Changes to a minibinder for a bacterial type III restriction enzyme

The target is a bacterial type III restriction enzyme of the res subunit family, possibly a single domain of it.

Target sequence: MPEKEASFTEDFEKIDGIAKNVYEEFYNRKQYLGKENEEKFIKFLESQKNIIWWHKQDDSGRNTFAIEYFDTQEKKSRLFYPDFIIKTKDKIFLLDPKNDITAKSKETADKNNALQKWIKKNLSKYDFEIIGGIVIEKYPSWIINKKDNYVYENEKDWKLLEI

Starting binder: MRLTEAERRVERKAEKNPGIRGGLPRIPVPKDFSEEEKIDFVETLIQLSADDLTPEEVEAARRLAARYVAARERR

Predicted complex (target, then binder):
């Protein structure tokens, strides 16, 4: 997410009931595809006792973490910004919530495959464990796919997200 | 602010991440966290962004984060 000053525009709204975001007041974009699904994920995060802080990245390009991936449909390199960076005592989660439609896309597969490669390359470089993946809702919780060969339909690849 | 050599190397390595623009001083600094939590957040972003940090540079990443938190609070 950009700084409060940079992100506070007429296109943003304050979201109430937020205690664990990195900013005192969390502002989210008023309109975008997947907003409802993402706000359900934020509610799930706020219910997790182990979370010290969560940060929602945006694609404005300021002070954000990105992973390069090859878009196999467009045949060019692109940047993937995991939507959420989440800190617990000893772990960092890099999570990207999707609905069922977007979770099926080739773009999501390309993004997750690149994320898992990046995590494997960087596993031993930090004083925290890195966990990352695509997450989708499975009421009353969420499930994560951590496979480096992402196949949405392979049910055994989806595990309960435990934070 | 005057950085040590190790801190400059960490900054350069983190700025190679394609998502970083305008340098590390623009990393978000949470206002409601304790000073230690603010430093922890900035340090986390620095470490995620940088590649191939030496042990010295890992230590320097925390000092660099503390400098950014202090600089943001002085504005």
């Amino acid at each position: 997410m950009p700084e409060k000053e940079a992100s506070f525009t007429e296109d943003f709204e304050k979201i109430d009931g937020i205690a664990k975001n990195v900013y005192e007041e969390f502002y989210n974009r008023k309109q975008y595809l997947g907003k409802e699904n993402e706000e359900k994920f934020i509610k799930f995060l706020e219910s997790q006792k182990n979370i010290i802080w969560w940060h929602k990245q945006d694609d404005s390009g300021r002070n954000t973490f990105a992973i390069e991936y090859f878009d196999t449909q467009e045949k060019k390199s692109r940047l993937f910004y995991p939507d959420f960076i989440i800190k617990t005592k000893d772990k960092i989660f890099l999570l990207d919530p999707k609905n069922d439609i977007t979770a099926k896309s080739k773009e999501t597969a390309d993004k997750n495959n690149a994320l898992q490669k990046w995590i494997k390359k960087n596993l031993s470089k930090y004083d925290f464990e890195i966990i990352g993946g695509i997450v989708i809702e499975k009421y009353p919780s969420w499930i994560i796919n951590k496979k480096d060969n992402y196949v949405y339909e392979n049910e055994k690849d989806w595990k309960l997200l435990e934070i | 602010m005057r950085l040590t050599e190790a801190e400059r190397r960490v900054e350069r390595k983190a700025e190679k991440n394609p998502g970083i623009r305008g340098g590390l001083p623009r990393i978000p600094v949470p206002k409601d966290f304790s000073e230690e939590e603010k430093i922890d957040f900035v340090e986390t972003l620095i470490q995620l962004s940088a590649d191939d940090l030496t042990p010295e540079e890992v230590e320097a990443a925390r000092r660099l984060a503390a400098r950014y938190v202090a600089a943001r609070e002085r504005r």

Nothing here is measured in a lab: every structure and every outcome is a computed prediction.

1. L48K + D52L. Leu48, in the binder's second helix, sits among the target's Phe65, Ile85, Ile92 and Phe128, and loop residue Asp52 forms a salt bridge with target Lys125. The mutant is expected to be a weaker binder than the starting design, which remains the incumbent. No reliable pose emerges. Burying a charge in a hydrophobic patch and removing a salt bridge could each be responsible.

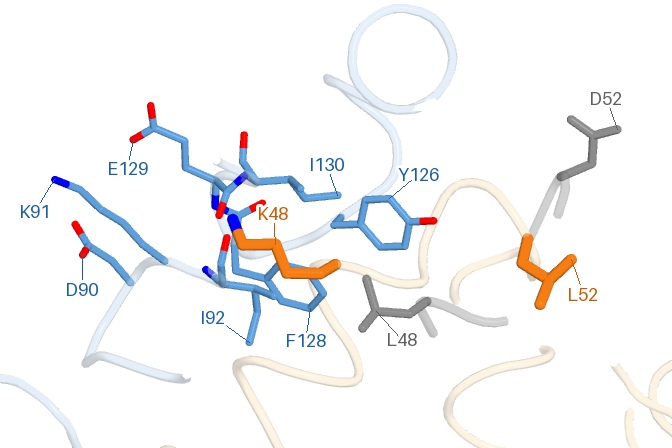
L48K + D52L laid onto the earlier pose near target Ile92, Tyr126 and Phe128, with old side chains gray, new ones orange and target residues blue. Throughout, dashed lines are the polar contacts of just the one model drawn; the text follows the consensus of the predictions, so the two can differ.

2. T44D. Thr44, a helical turn before Leu48, rests against target Trp53 and Ile92. Weaker binding is expected, and the change is dropped. The complex cannot be modelled with confidence, probably because a carboxylate is costly to strip of water against these nonpolar side chains.

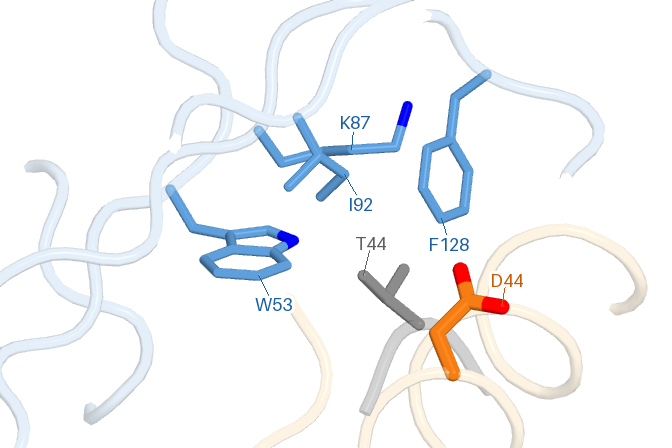
T44D beside target Trp53, Lys87, Ile92 and Phe128.

3. P18W + L48V. Binder Pro18, in a loop, touches target Leu79, while Leu48 occupies the hydrophobic patch. This mutant is expected to be a weaker binder and is set aside. Its placement is uncertain. Valine may underfill the patch, or tryptophan may disturb the loop.

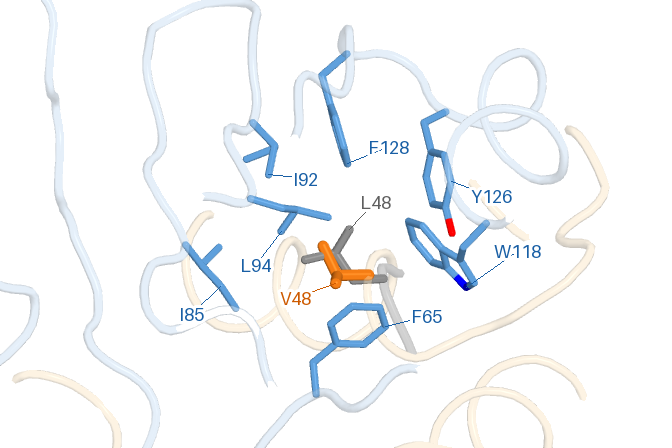
L48V among target Phe65, Ile85, Ile92 and Phe128.

4. D51P. Asp51, just past the binder's second helix, only grazes target Asn122. The mutant is expected to be a stronger binder and becomes the incumbent. Pro51 lies against target Asn122 and Tyr126, and the backbone of binder Leu48 gains a hydrogen bond to Tyr126, although binder Gly19, Arg21 and Ile27 lose some contacts. The proline ring likely supplies a compact nonpolar surface while steadying the helix exit.

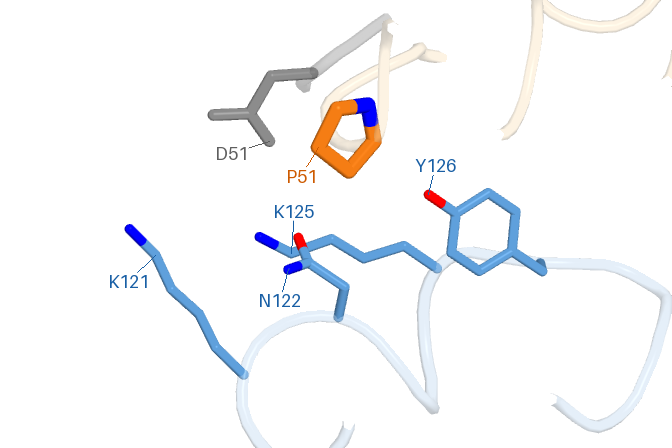
D51P next to target Asn122, Lys125 and Tyr126.

5. G23Y. Binder loop residue Gly23 has no lasting contact with the target. Expected binding is about the same, so the incumbent stands. Tyr23 reaches target Asn63, but leaning on this polar loop residue apparently adds little.

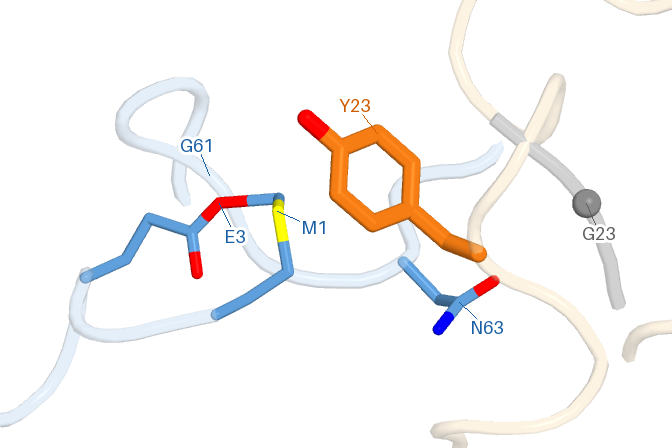
G23Y near target Gly61 and Asn63.

6. G23P. The same unengaged binder glycine becomes proline. The mutant is expected to bind about as well as the incumbent and is not kept. Pro23 makes no steady contact either, suggesting that this position tolerates both bulk and rigidity.

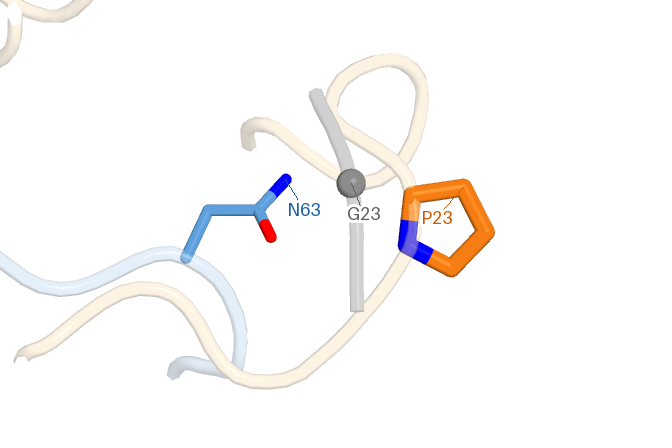
G23P with target Asn63.

7. Q47R. Gln47, in the binder's second helix, touches target Phe128 and hydrogen-bonds through its backbone to Tyr126. A much stronger binder is expected, and it takes over as the incumbent. Arg47 keeps the hydrogen bond, lies along Tyr126 and forms a salt bridge with target Asp127. Its long, positively charged side chain seems well matched to an aromatic ring with an acid next door.

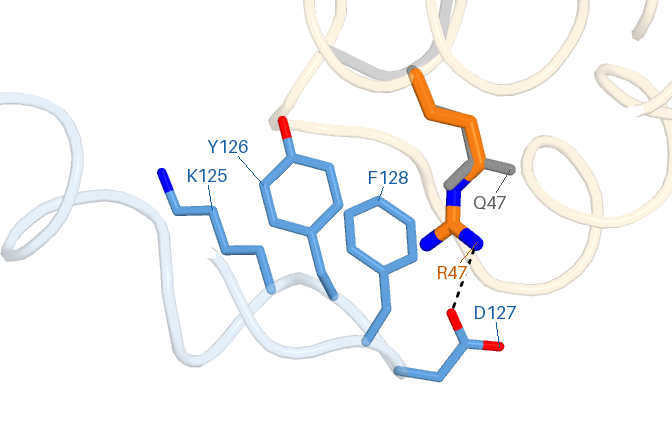
Q47R alongside target Tyr126, Asp127 and Phe128.

8. I20L. Binder Ile20, in a loop, leans on target Thr64. No real difference in binding is expected, and the incumbent stays. Leu20 touches the same threonine, so the two isomers appear to do the same job here.

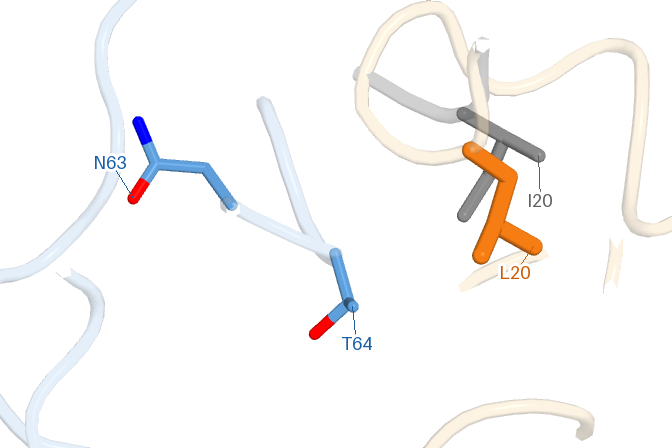
I20L beside target Asn63 and Thr64.

9. P30G + L45G. Binder loop residue Pro30 contacts target Val22, and Leu45, in the second helix, contacts target Thr64. The mutant is expected to be a comparable binder and is not adopted. Gly30 just brushes target Glu24, and Gly45 has no steady partner. Since both side chains can go, their contacts are probably peripheral.

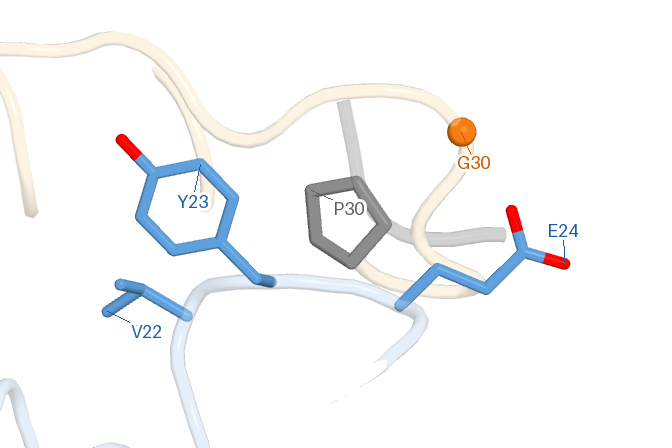
P30G near target Val22, Tyr23 and Glu24.

10. S49T + P51I. Ser49, in the binder's second helix, skims target Phe65, while Pro51 sits against target Asn122 and Tyr126. Binding is expected to be weaker, so both changes are discarded. Thr49 meets target Thr64 and Phe65, and Ile51 meets Trp118, Asn122 and Lys125 but leaves Tyr126. Losing the proline's fit or adding a branched residue to the helix may outweigh the new contacts.

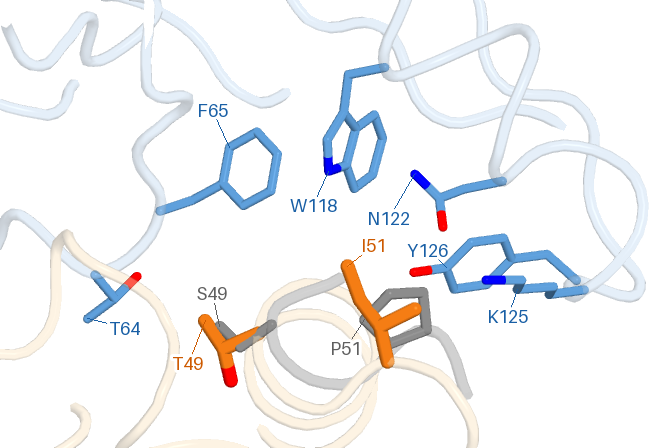
S49T + P51I with target Thr64, Phe65, Trp118, Asn122 and Tyr126.

11. L48Y. In the incumbent, binder Leu48 nestles among target Phe65, Ile85 and Ile92. The mutant is expected to be a far weaker binder, and leucine stays. No trustworthy pose is found. Tyrosine is probably too large for the space and brings a hydroxyl into nonpolar surroundings. Together with the lysine and valine mutants, this suggests a pocket selective for both size and chemistry.

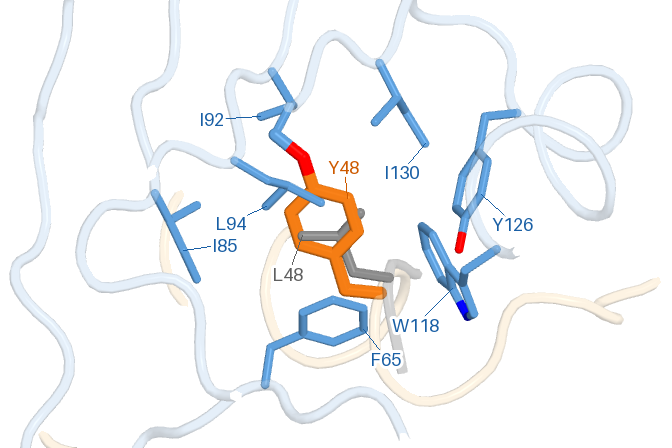
L48Y among target Phe65, Ile85, Ile92 and Leu94.

12. I20L + D32H. Binder Ile20 touches target Thr64, and loop residue Asp32 has no steady partner in the incumbent. The pair is expected to make a stronger binder, which becomes the incumbent. Leu20 contacts target Asn63 and Thr64. His32 hydrogen-bonds to the backbone of target Asn21 and lies against Val22, Tyr23 and Glu24. Because I20L alone made no difference, histidine is the likely source of the gain, perhaps by fitting this loop without an acid's repulsion from Glu24.

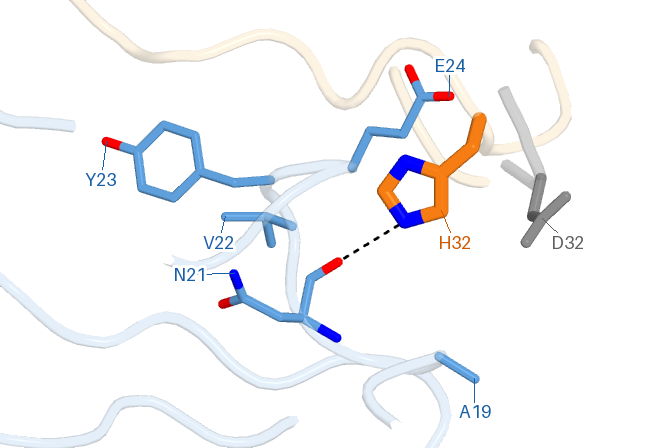
D32H beside target Asn21, Val22, Tyr23 and Glu24.

13. P18F + G23H. Binder Pro18 rests on target Leu79, and Gly23 only grazes target Asn63. Much weaker binding is expected, and the incumbent is retained. Phe18 still touches Leu79 and His23 has no steady partner, so the contacts do not explain the drop. The earlier tolerance at position 23 casts suspicion on losing Pro18, which may shape the loop, but that change is not tested alone.

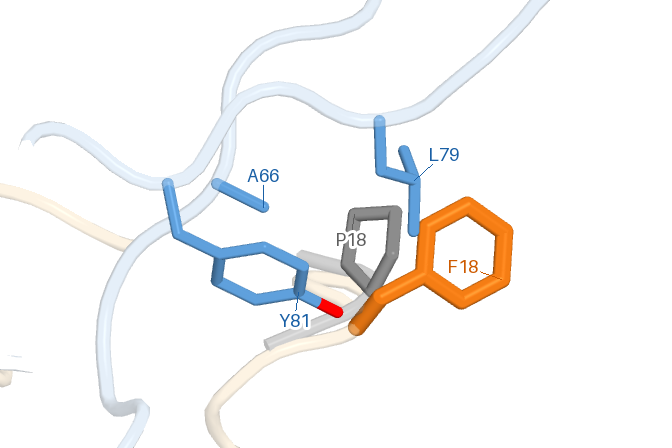
P18F near target Ala66, Leu79 and Tyr81.

14. R26A. Binder loop residue Arg26 lies near the like charge of target Arg62, and its backbone hydrogen-bonds to Asn63. The mutant is expected to be neither a stronger nor a weaker binder and is not carried forward. Ala26 makes only a glancing contact with target Thr64. Relief from repulsion may offset the lost bond, or neither may matter much.

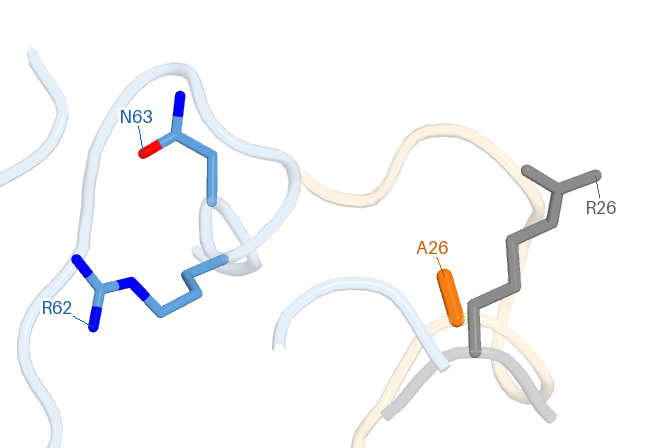
R26A with target Arg62 and Asn63.

15. G19I + S49R. Binder Gly19 forms backbone-to-backbone hydrogen bonds with target Asn63 and Thr64, and Ser49 skims target Phe65. The expectation is a weaker binder, leaving the incumbent in place. Arg49 bonds to the backbone of target Thr64, but Ile19 loses the backbone pairing and only brushes Leu79. Binder Asn17 and Pro18 also lose their holds on target Ala66 and Leu79. A side chain at position 19 may displace the loop, though Arg49 could contribute.

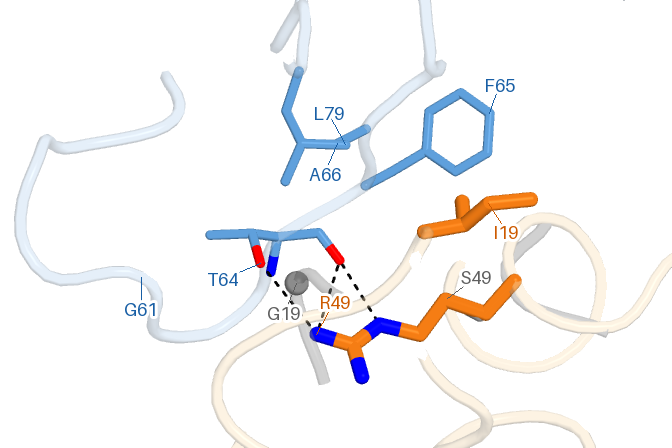
G19I + S49R near target Thr64, Phe65, Ala66 and Leu79, with the old binder laid onto the new pose.

16. L20M + E73A. Binder Leu20 contacts target Asn63 and Thr64, whereas Glu73, in the third helix, has no steady target contact. This mutant is expected to be a stronger binder and replaces the incumbent. Met20 keeps the same partners and Ala73 stays unengaged. The backbones of binder Gly22 and Gly23 gain hydrogen bonds to target Asn63, while binder His32 leaves Glu24. Flexible methionine may let the loop settle, but the two changes cannot be separated.

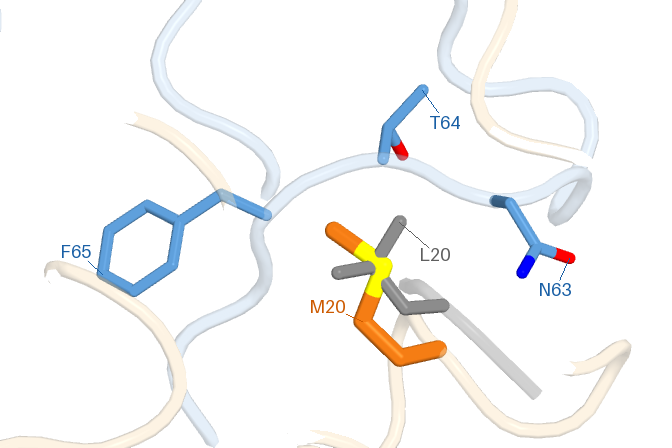
L20M beside target Asn63, Thr64 and Phe65.

17. N17F. Binder loop residue Asn17 hydrogen-bonds to the backbone of target Ala66. Binding is expected to be far weaker, so asparagine is kept. Phe17 touches target Phe65, Ala66 and Trp118 but cannot make that bond. Binder Met20 loses target Thr64, and Gly22 loses its bond to Asn63. The added nonpolar contact seems a poor trade for a polar anchor that positions the loop.

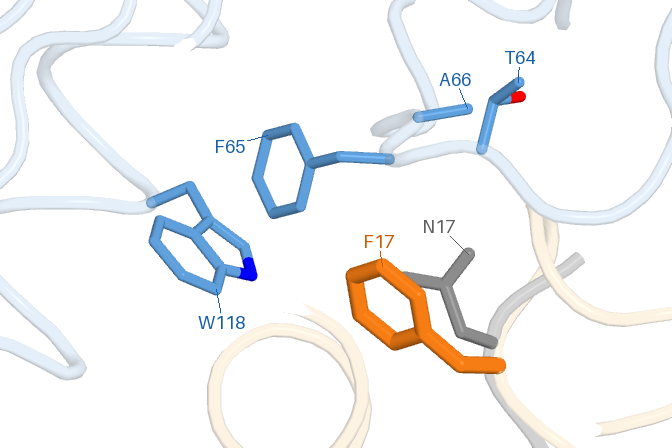
N17F near target Phe65, Ala66 and Trp118.

18. G19N. Binder Gly19 pairs its backbone with that of target Thr64. The mutant is expected to be a much weaker binder and is rejected. Asn19 lies against target Phe65 and Ala66 instead, and the hydrogen bonds from binder Asn17, Gly22 and Gly23 disappear. As with isoleucine, a side chain here appears to push the loop out of register.

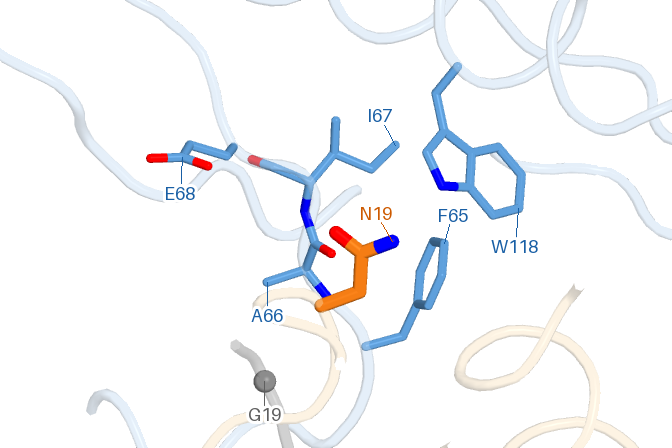
G19N near target Phe65, Ala66 and Trp118, with the old binder laid onto the new pose.

The best design overall is mutant 16, carrying I20M + D32H + Q47R + D51P + E73A. Its interface is predicted with confidence, and it is expected to be a far stronger binder than the starting design.

Final binder: MRLTEAERRVERKAEKNPGMRGGLPRIPVPKHFSEEEKIDFVETLIRLSAPDLTPEEVEAARRLAARYVAARARR

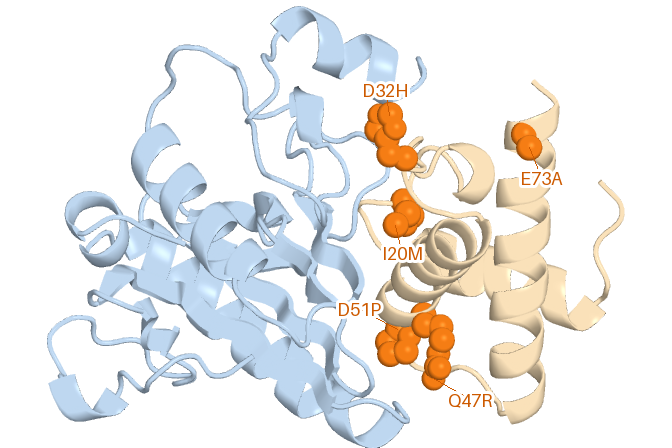
The whole final complex, with the target pale blue, the binder pale orange and side chains that differ from the start as orange spheres.

The predictions favor a binder whose second helix covers the target's hydrophobic strand surface and the adjoining Phe65. Binder position 48 suits leucine, and position 44 a small uncharged residue such as threonine against target Trp53 and Ile92. Binder Phe33 and Phe41 also cover Trp53, and Asp40 pairs with target Lys87, though these three are never varied. At the edge of this patch, the predictions favor arginine at 47 for target Asp127 and proline at 51 against target Asn122 and Tyr126, with binder Asp52 bridging to Lys125.

The target's loop from Asn63 to Ala66 appears to want hydrogen bonds and a close backbone fit. These come from binder Asn17 and Gly19, with Pro18 between them and a nonpolar residue such as methionine at 20. Histidine is favored over aspartate at 32, although its contacts do not persist in the final model. Binder positions 23, 26, 30 and 45 seem more forgiving. The predictions argue against an acid at 44, charge or extra bulk at 48, aromatics at 17 and probably 18, and a side chain at 19, even when the substitution creates new contacts.